Reading a nanobody interface on a SLAP domain, one swap at a time

The target is a SLAP domain-containing protein from Ornithinibacillus, and the binder is a nanobody; residues in both are numbered sequentially along the chains shown.

Target sequence: MQQLQFESAWDKTIANDDREHIIQVFNKNMDLYHQSQGISFTSLRYAKNHKDDLLVIAIVHNTTNEPFIFKDQMVSYTVNHELIGEYSFSISVDHLPPKTSMPWTFIYPKGTYSLEVNKLGVLKLED

Starting nanobody: EVQLVESGGGLVQAGGSLRLSCVASGIDISMNLMAWYRQPPGNERDWVATILLGLIDYADSVKGRFTVSRDNAKNTLYLQMNSLEPEDTATYYCWDDFKDIWGQGTLVTVSS

Predicted starting complex, target first:
């Protein structure tokens, strides 16, 4: 069964109400985890920080039976089927365990994304 | 009407502590990127800290001395300021990214 884990820094800093919201989103999509085998994402929020970086907060899902090493992985962000940005990311955990989901913030530095849109987009792991 | 209202500023001796509050009304700040900025007298507004879910980041000049937090039940953002220095003297503003709104500010004066 798919499980939700919070990385330790997230676990220490996240407010209880925000944690419960993420748990609800994770549970609402439980049927989707059984239908696929791979690495996928559920977007939660986007924002821009003081440096005009685009932050995309999402739950990362490993729906496979194998651990996944999320290092130097290209992840695209699209809105309305239009590519907004593409950037290489490493998650600071050793690996994403089998059948495990984990929230994470994907930061697209200023200059690496092309359009400002007021709609939450979709993350995709690129091969 | 959407508003952010800062409070908790005042005069404090160097080495002291203050806790600033930013109370939001007309907007739910849950899941929003919120930030603290400060404007020293006669200078530009500088970024101080950002909070978004599991992401918390600080300017180098305040790292280790300031702590940002939020209480979503009270719709309030906090900035705990410890080991205050005269260089921390500024008007402090909170900011909400989702609505791109600023508070009116609260003045902090740190005397030597």
């Amino acid at each position: 069964m798919q499980q939700l884990q919070f990385e330790s820094a997230w676990d220490k800093t996240i407010a209880n109400d925000d944690r419960e919201h993420i748990i609800q989103v994770f549970n609402k999509n439980m049927d989707l985890y059984h239908q696929s085998q791979g690495i996928s994402f559920t977007s939660l929020r986007y924002a821009k920080n003081h440096k005009d970086d685009l932050l995309v907060i999402a739950i990362v899902h490993n729906t496979t039976n194998e651990p996944f090493i999320f290092k130097d992985q290209m992840v695209s962000y699209t809105v309305n089927h239009e590519l907004i940005g593409e950037y290489s990311f490493s998650i600071s955990v050793d690996h994403l365990p089998p059948k495990t989901s984990m929230p994470w913030t994907f930061i697209y530095p200023k200059g690496t994304y092309s359009l400002e849109v007021n709609k939450l987009g979709v993350l995709k792991l690129e091969d | 009407e959407v508003q952010l209202v800062e409070s908790g500023g005042g005069l404090v001796q160097a080495g002291g502590s203050l806790r600033l509050s930013c109370v939001a009304s007309g907007i739910d700040i849950s899941m929003n990127l919120m930030a603290w900025y400060r404007q020293p007298p006669g200078n530009e507004r500088d970024w101080v800290a950002t909070i978004l879910l599991g992401l918390i980041d600080y300017a180098d000049s305040v790292k280790g001395r300031f702590t940002v937090s939020r209480d979503n039940a009270k719709n309030t953002l906090y900035l705990q300021m410890n080991s205050l220095e005269p260089e921390d003297t500024a008007t402090y503003y909170c900011w909400d990214d989702f609505k791109d709104i600023w508070g009116q500010g609260t003045l902090v004066t740190v005397s030597s």

Every structure and binding effect described here is computed, not measured, and however plausible it looks, it remains a prediction.

1. The first step puts isoleucine in place of Gly54, in the nanobody's second binding loop. With no side chain to offer, Gly54 makes only marginal contact with the target's Trp10 and Thr13. Predicted affinity increases by a large margin, so Ile54 joins the current lead. The new side chain rests against the target's Ala9, Trp10, Thr13 and Ile14. The likely reason is simple: a greasy side chain now covers a largely greasy patch that glycine left open.

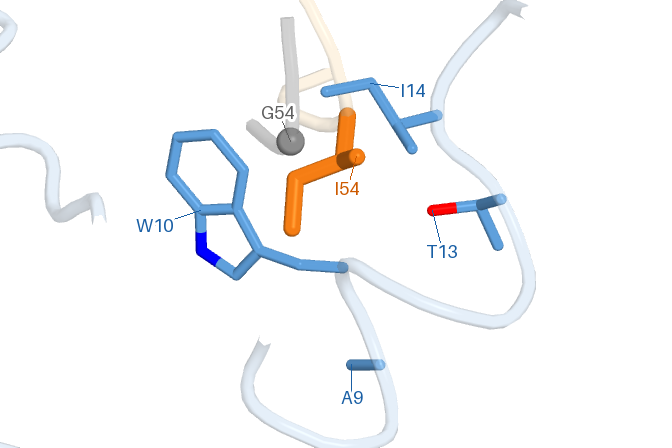
Isoleucine in place of Gly54, with the old side chain in gray, the new one in orange, and the target's Ala9, Trp10, Thr13 and Ile14 in blue. Only one of the repeated predictions is pictured each time, with dashes for its possible hydrogen bonds; the text goes by what most predictions agree on, which may be fewer bonds.

2. Next come two swaps together in the first binding loop: serine in place of Asn32 and valine in place of Leu33. Asn32 hydrogen-bonds to the target's Arg45, while Leu33 sits against the target's Ala47 and Asn49. The pair is predicted to impair binding severely, and the current lead stays as it was. The model can't place either new residue with confidence. Both side chains are shorter than the ones they replace, which may leave them short of the target, but the step can't say which swap does the harm.

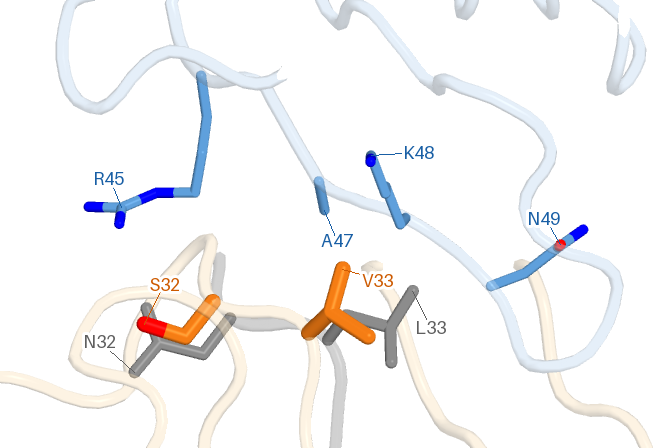
Serine in place of Asn32 and valine in place of Leu33, near the target's Arg45, Ala47, Lys48 and Asn49.

3. This step returns to position 32 alone, with tyrosine in place of Asn32, the residue that hydrogen-bonds to the target's Arg45. The modelled interface deteriorates badly, and the swap is dropped. Tyr32 has no reliable placement in the model. Tyrosine is polar too, but far bulkier than asparagine, so a plausible inference is that this spot has little room to spare.

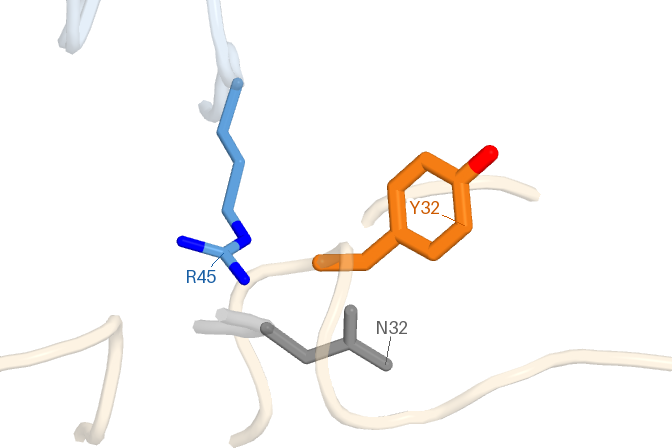
Tyrosine in place of Asn32, beside the target's Arg45.

4. Now phenylalanine goes in place of Leu33, which lies against the target's Ala47 and Asn49. The swap is computed to be strongly unfavorable, and Leu33 is kept. Yet Phe33 touches more of the target than leucine did, reaching Ala47, Lys48, Asn49 and Leu55. Elsewhere, Ile54 loses Ala9 and the nanobody's Phe98 loses Arg45. Perhaps the larger ring crowds its surroundings, though the contacts alone don't account for so large a drop.

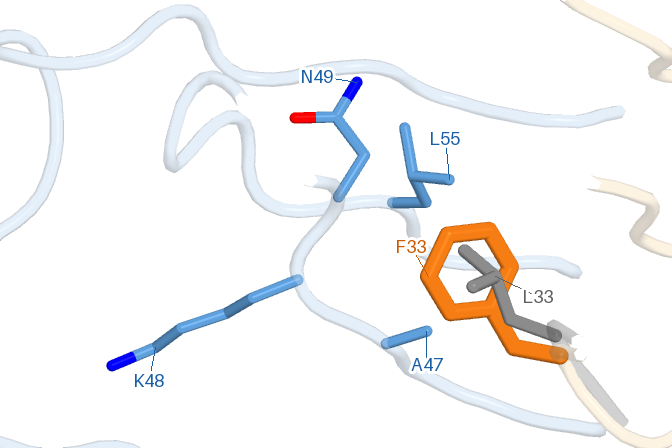
Phenylalanine in place of Leu33, with the target's Ala47, Lys48, Asn49 and Leu55.

5. The third binding loop is next, with isoleucine in place of Phe98, whose ring lies against the target's Arg45. Predicted affinity decreases, clearly though not drastically, and the current lead is unchanged. Ile98 keeps no lasting contact with the target, and neighboring Asp97 loses its touch on Ala47. Isoleucine is smaller and has no aromatic face to offer an arginine, which may be why the contact goes.

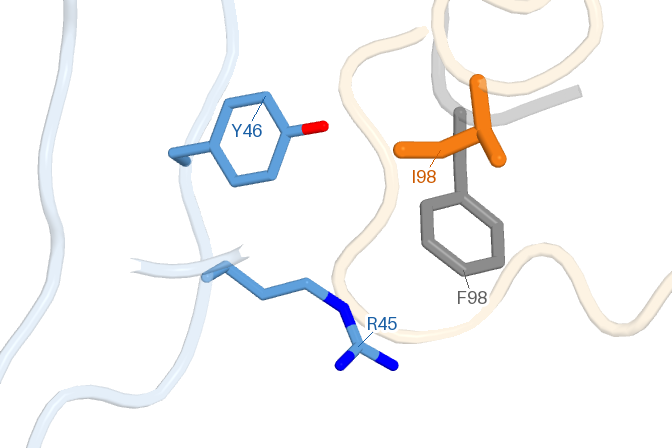
Isoleucine in place of Phe98, near the target's Arg45 and Tyr46.

6. One position earlier in the same loop, lysine is tried in place of Asp97, which rests on the target's Ala47. The swap is predicted to impair binding by a wide margin, so Asp97 remains. The model has no trustworthy position for Lys97. It reverses the charge close to the target's own Lys48, and repulsion between like charges is the probable cost.

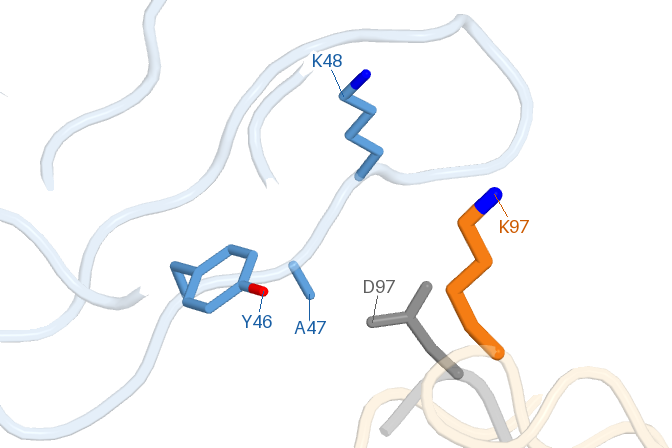
Lysine in place of Asp97, around the target's Tyr46, Ala47 and Lys48.

7. Two swaps arrive together: tyrosine in place of Met31 and phenylalanine in place of Leu53. Met31 lies against the target's Asp18, His21 and Leu44, and its backbone hydrogen-bonds to Asp18; Leu53 covers Trp10, Asp18 and Ile57. The modelled interface deteriorates sharply, and neither swap is carried forward. Tyr31 still meets Asp18 and His21, with its backbone now bonded to Arg45, while Phe53 trades Trp10 for Ile22 and Arg45. So many contacts survive that they don't explain the fall. Added bulk at two places may be a strain, but the two swaps can't be separated.

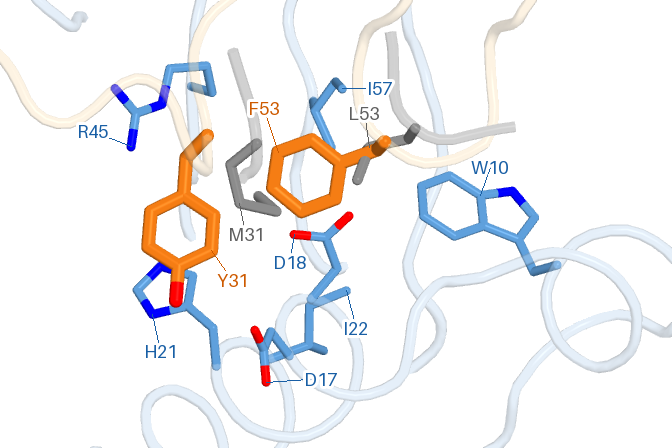
Tyrosine in place of Met31 and phenylalanine in place of Leu53, with the target's Trp10, Asp17, Asp18, His21, Ile22, Arg45 and Ile57.

8. In the second loop, phenylalanine takes the place of Leu52, which nestles against the target's Leu55 and Ile57. This one is computed to be favorable, by a clear margin, and Phe52 enters the current lead. It keeps both of those contacts and adds Arg45 and Ala47. Some others disappear, including the hydrogen bond from Asn32 to Arg45. A broad aromatic ring probably covers this stretch of the target better than leucine does, enough to outweigh the losses.

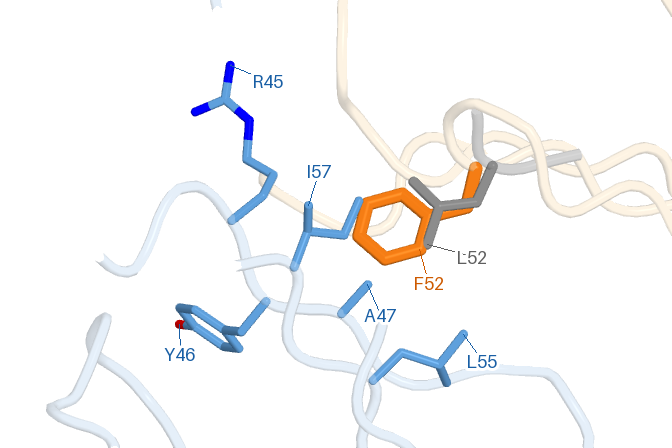
Phenylalanine in place of Leu52, against the target's Arg45, Tyr46, Ala47, Leu55 and Ile57.

9. Asparagine in place of Ile54 is now paired with lysine in place of Asp97. Ile54 packs against the target's Trp10, Thr13 and Ile14; Asp97 touches Ala47, and its side chain hydrogen-bonds to the backbone of Lys48. Predicted affinity decreases heavily, and the pair is rejected. Neither new residue is placed with confidence. Lys97 alone already brought a similar fall in an earlier lead, so its charge is a reasonable suspect, and the share due to Asn54 stays unknown.

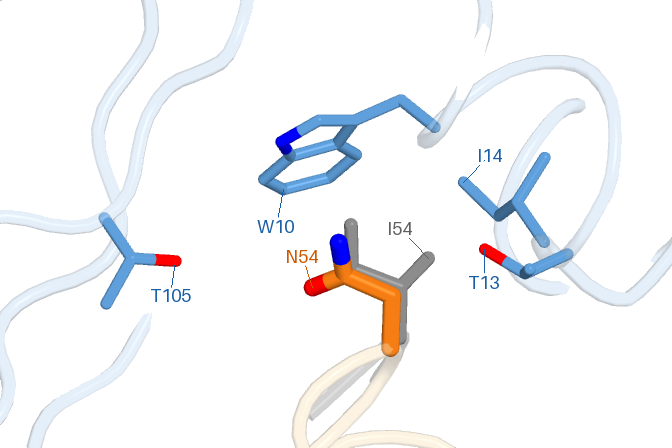
Asparagine in place of Ile54, near the target's Trp10, Thr13, Ile14 and Thr105.

10. This step combines tyrosine in place of Phe52 with histidine in place of the nanobody's Leu55. Phe52 covers the target's Arg45, Ala47, Leu55 and Ile57, whereas the nanobody's Leu55 only grazes the target's own Leu55. Predicted binding hardly moves, and the current lead stands. Tyr52 keeps all four contacts and adds a hydrogen bond to the backbone of the target's Leu55, while His55 bonds to Thr105. New polar contacts may merely repay the cost of pulling polar groups out of water.

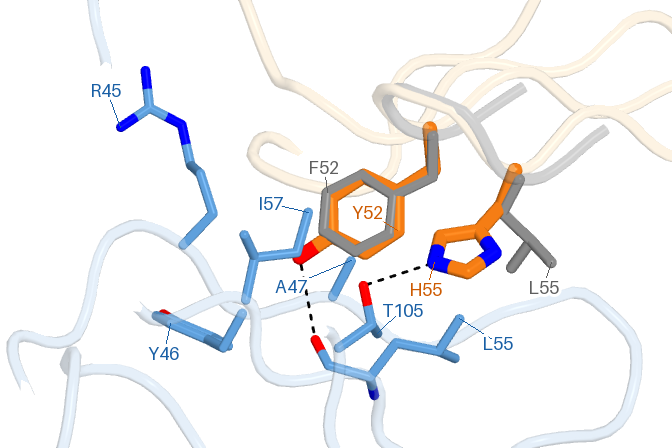
Tyrosine in place of Phe52 and histidine in place of the nanobody's Leu55, with the target's Arg45, Tyr46, Ala47, Leu55, Ile57 and Thr105.

11. Here tyrosine alone replaces the nanobody's Leu55, the residue that only grazes the target's Leu55. The computed effect is neutral, and the swap isn't adopted. Tyr55 does more than leucine did: it hydrogen-bonds to the target's Asn49 and leans on Leu55 and Ile107. Meanwhile Asp97 loses its contact with Ala47, which may offset the gain.

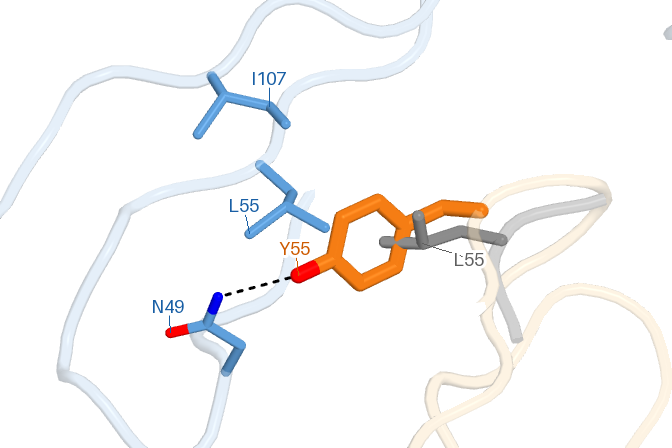
Tyrosine in place of the nanobody's Leu55, beside the target's Asn49, Leu55 and Ile107.

12. Tyrosine in place of Phe52 now gets a test of its own, at the ring that spans the target's Arg45, Ala47, Leu55 and Ile57. Again the modelled interface neither improves nor deteriorates appreciably, and Phe52 stays. Tyr52 holds the same four contacts and adds hydrogen bonds to the backbone of Arg45 and Leu55. A salt bridge between the nanobody's Arg70 and the target's Asp18 is lost, however. The aromatic ring common to both residues probably does most of the work.

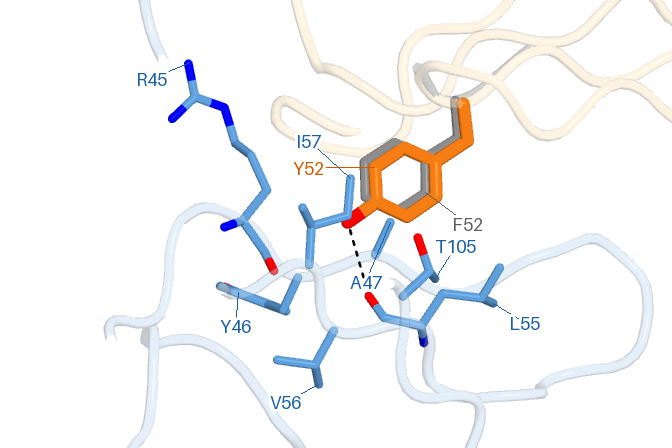
Tyrosine in place of Phe52, with the target's Arg45, Tyr46, Ala47, Leu55, Val56, Ile57 and Thr105.

13. Aspartate is tried in place of Ile54, which packs against the target's Trp10, Thr13 and Ile14. The swap is predicted to impair binding, plainly but not extremely, and Ile54 is retained. Asp54 gains hydrogen bonds to Trp10 and Thr105 yet gives up its contacts with Thr13 and Ile14. A charged group in a mostly greasy setting likely pays more than those bonds return.

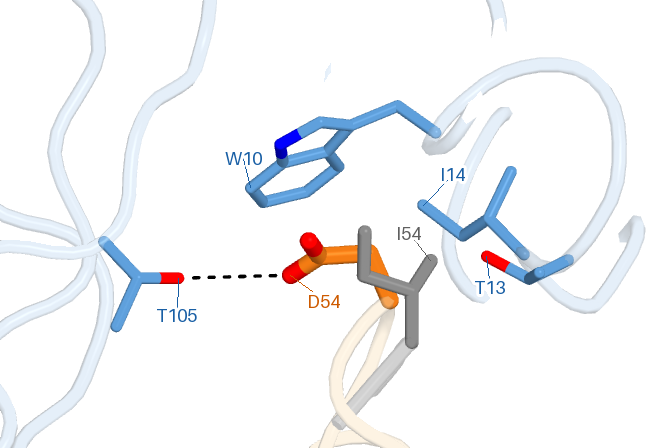
Aspartate in place of Ile54, around the target's Trp10, Thr13, Ile14 and Thr105.

14. Back in the first loop, histidine stands in for Leu33, which rests on the target's Ala47 and Asn49. The computed result is highly unfavorable, and leucine keeps its place. His33 holds on to Ala47 but not Asn49, and Asp97 loses Ala47 as well. A more polar ring is probably a poor substitute for leucine against Ala47.

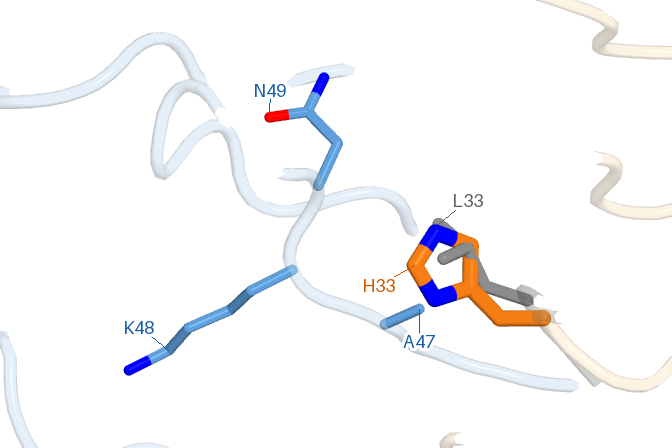
Histidine in place of Leu33, near the target's Ala47, Lys48 and Asn49.

15. Tyrosine in place of the nanobody's Leu55 returns, this time with glutamate in place of Asp97. Leu55 grazes its namesake on the target; Asp97 touches Ala47 and hydrogen-bonds through its side chain to the backbone of Lys48. Together they are predicted to improve binding clearly, and both join the current lead. Tyr55 bonds to Asn49 and covers Leu55 and Ile107, while Glu97 reproduces the contacts of Asp97. Since Tyr55 alone changed little, the gain may come from Glu97 or from the pairing, but the contacts don't reveal how.

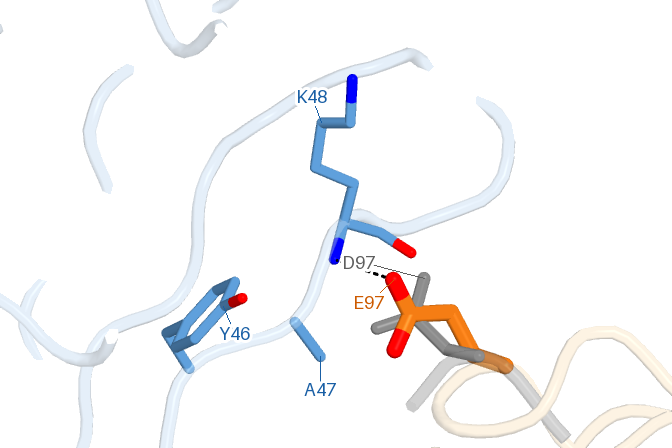
Glutamate in place of Asp97, with the target's Tyr46, Ala47 and Lys48.

16. Two more swaps share this step: valine in place of Ile54, which sits on the target's Trp10, Thr13 and Ile14, and threonine in place of Asp57, which scarcely meets His50. Predicted affinity holds steady, and the current lead is left alone. Val54 keeps all three of isoleucine's contacts, and Thr57 has no lasting one. Valine is also greasy and only slightly smaller, which plausibly explains the even result.

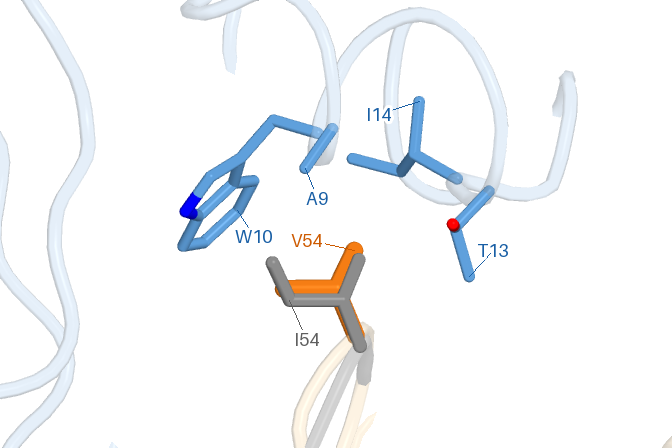
Valine in place of Ile54, against the target's Ala9, Trp10, Thr13 and Ile14.

17. This step joins glutamine in place of Met31 with glutamate in place of Phe98. Met31 packs against the target's His21 and Arg45; Phe98, in this lead, has no lasting contact with the target. The modelled interface improves clearly, and both swaps are taken up. Gln31 keeps its two neighbors and adds a hydrogen bond to His21, while Glu98 forms a salt bridge with Arg45. Tyr55 loses Asn49 and Ile107. Opposite charges meeting at Arg45 offer a likely reason, though neither swap is tested alone.

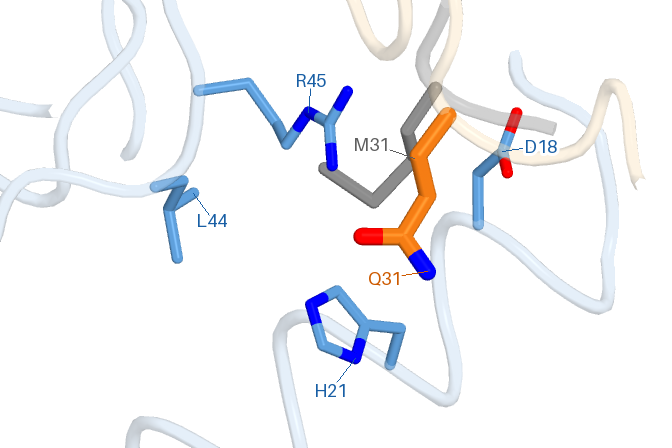
Glutamine in place of Met31, with the target's Asp18, His21, Leu44 and Arg45.

The lead from that last step is the best design overall, with a predicted affinity far above that of the start.

Final nanobody: EVQLVESGGGLVQAGGSLRLSCVASGIDISQNLMAWYRQPPGNERDWVATIFLIYIDYADSVKGRFTVSRDNAKNTLYLQMNSLEPEDTATYYCWDEEKDIWGQGTLVTVSS

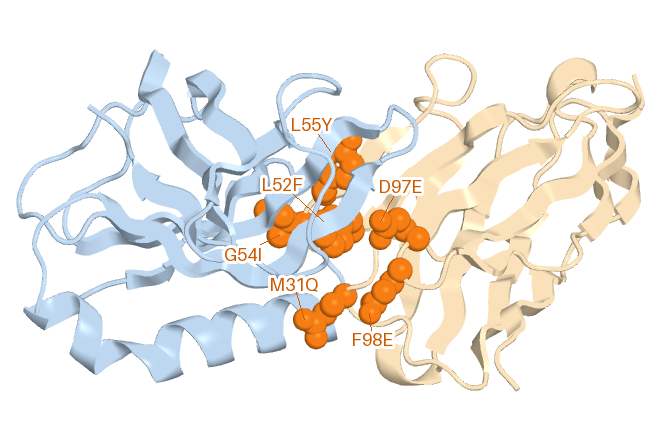
The whole final complex, with the target in pale blue, the binder in pale orange, and the side chains that differ from the start as orange spheres.

So what does this target want from a binder? The predictions favor a greasy center with well-placed polar and charged groups around it. At position 54, a branched greasy side chain suits the patch around the target's Trp10 and Ile14: isoleucine far surpasses glycine, valine appears equivalent, and aspartate is worse. At 52, an aromatic ring is favored across Arg45, Ala47, Leu55 and Ile57, with phenylalanine and tyrosine about equal.

The first loop is less forgiving. Leu33 is best kept, since phenylalanine and histidine both cost a great deal, and valine failed alongside Ser32. Asn32 also looks worth keeping: tyrosine fails there by itself, and serine fails in that same pair.

Charge matters in the third loop. Position 97, beside the target's Lys48, favors an acidic residue, and lysine is the swap to avoid. Glutamate at 98 can pair with Arg45, but its benefit is known only together with Gln31. Position 55 is tolerant, with leucine and tyrosine alike when compared directly.

Some questions remain open. Larger residues at 31 and 53 failed only as a pair, so neither can be ruled out singly. Arg70 and Asn72, which meet the target's acidic Asp17 and Asp18 in the final model, were never varied; keeping them is sensible, but their worth is untested.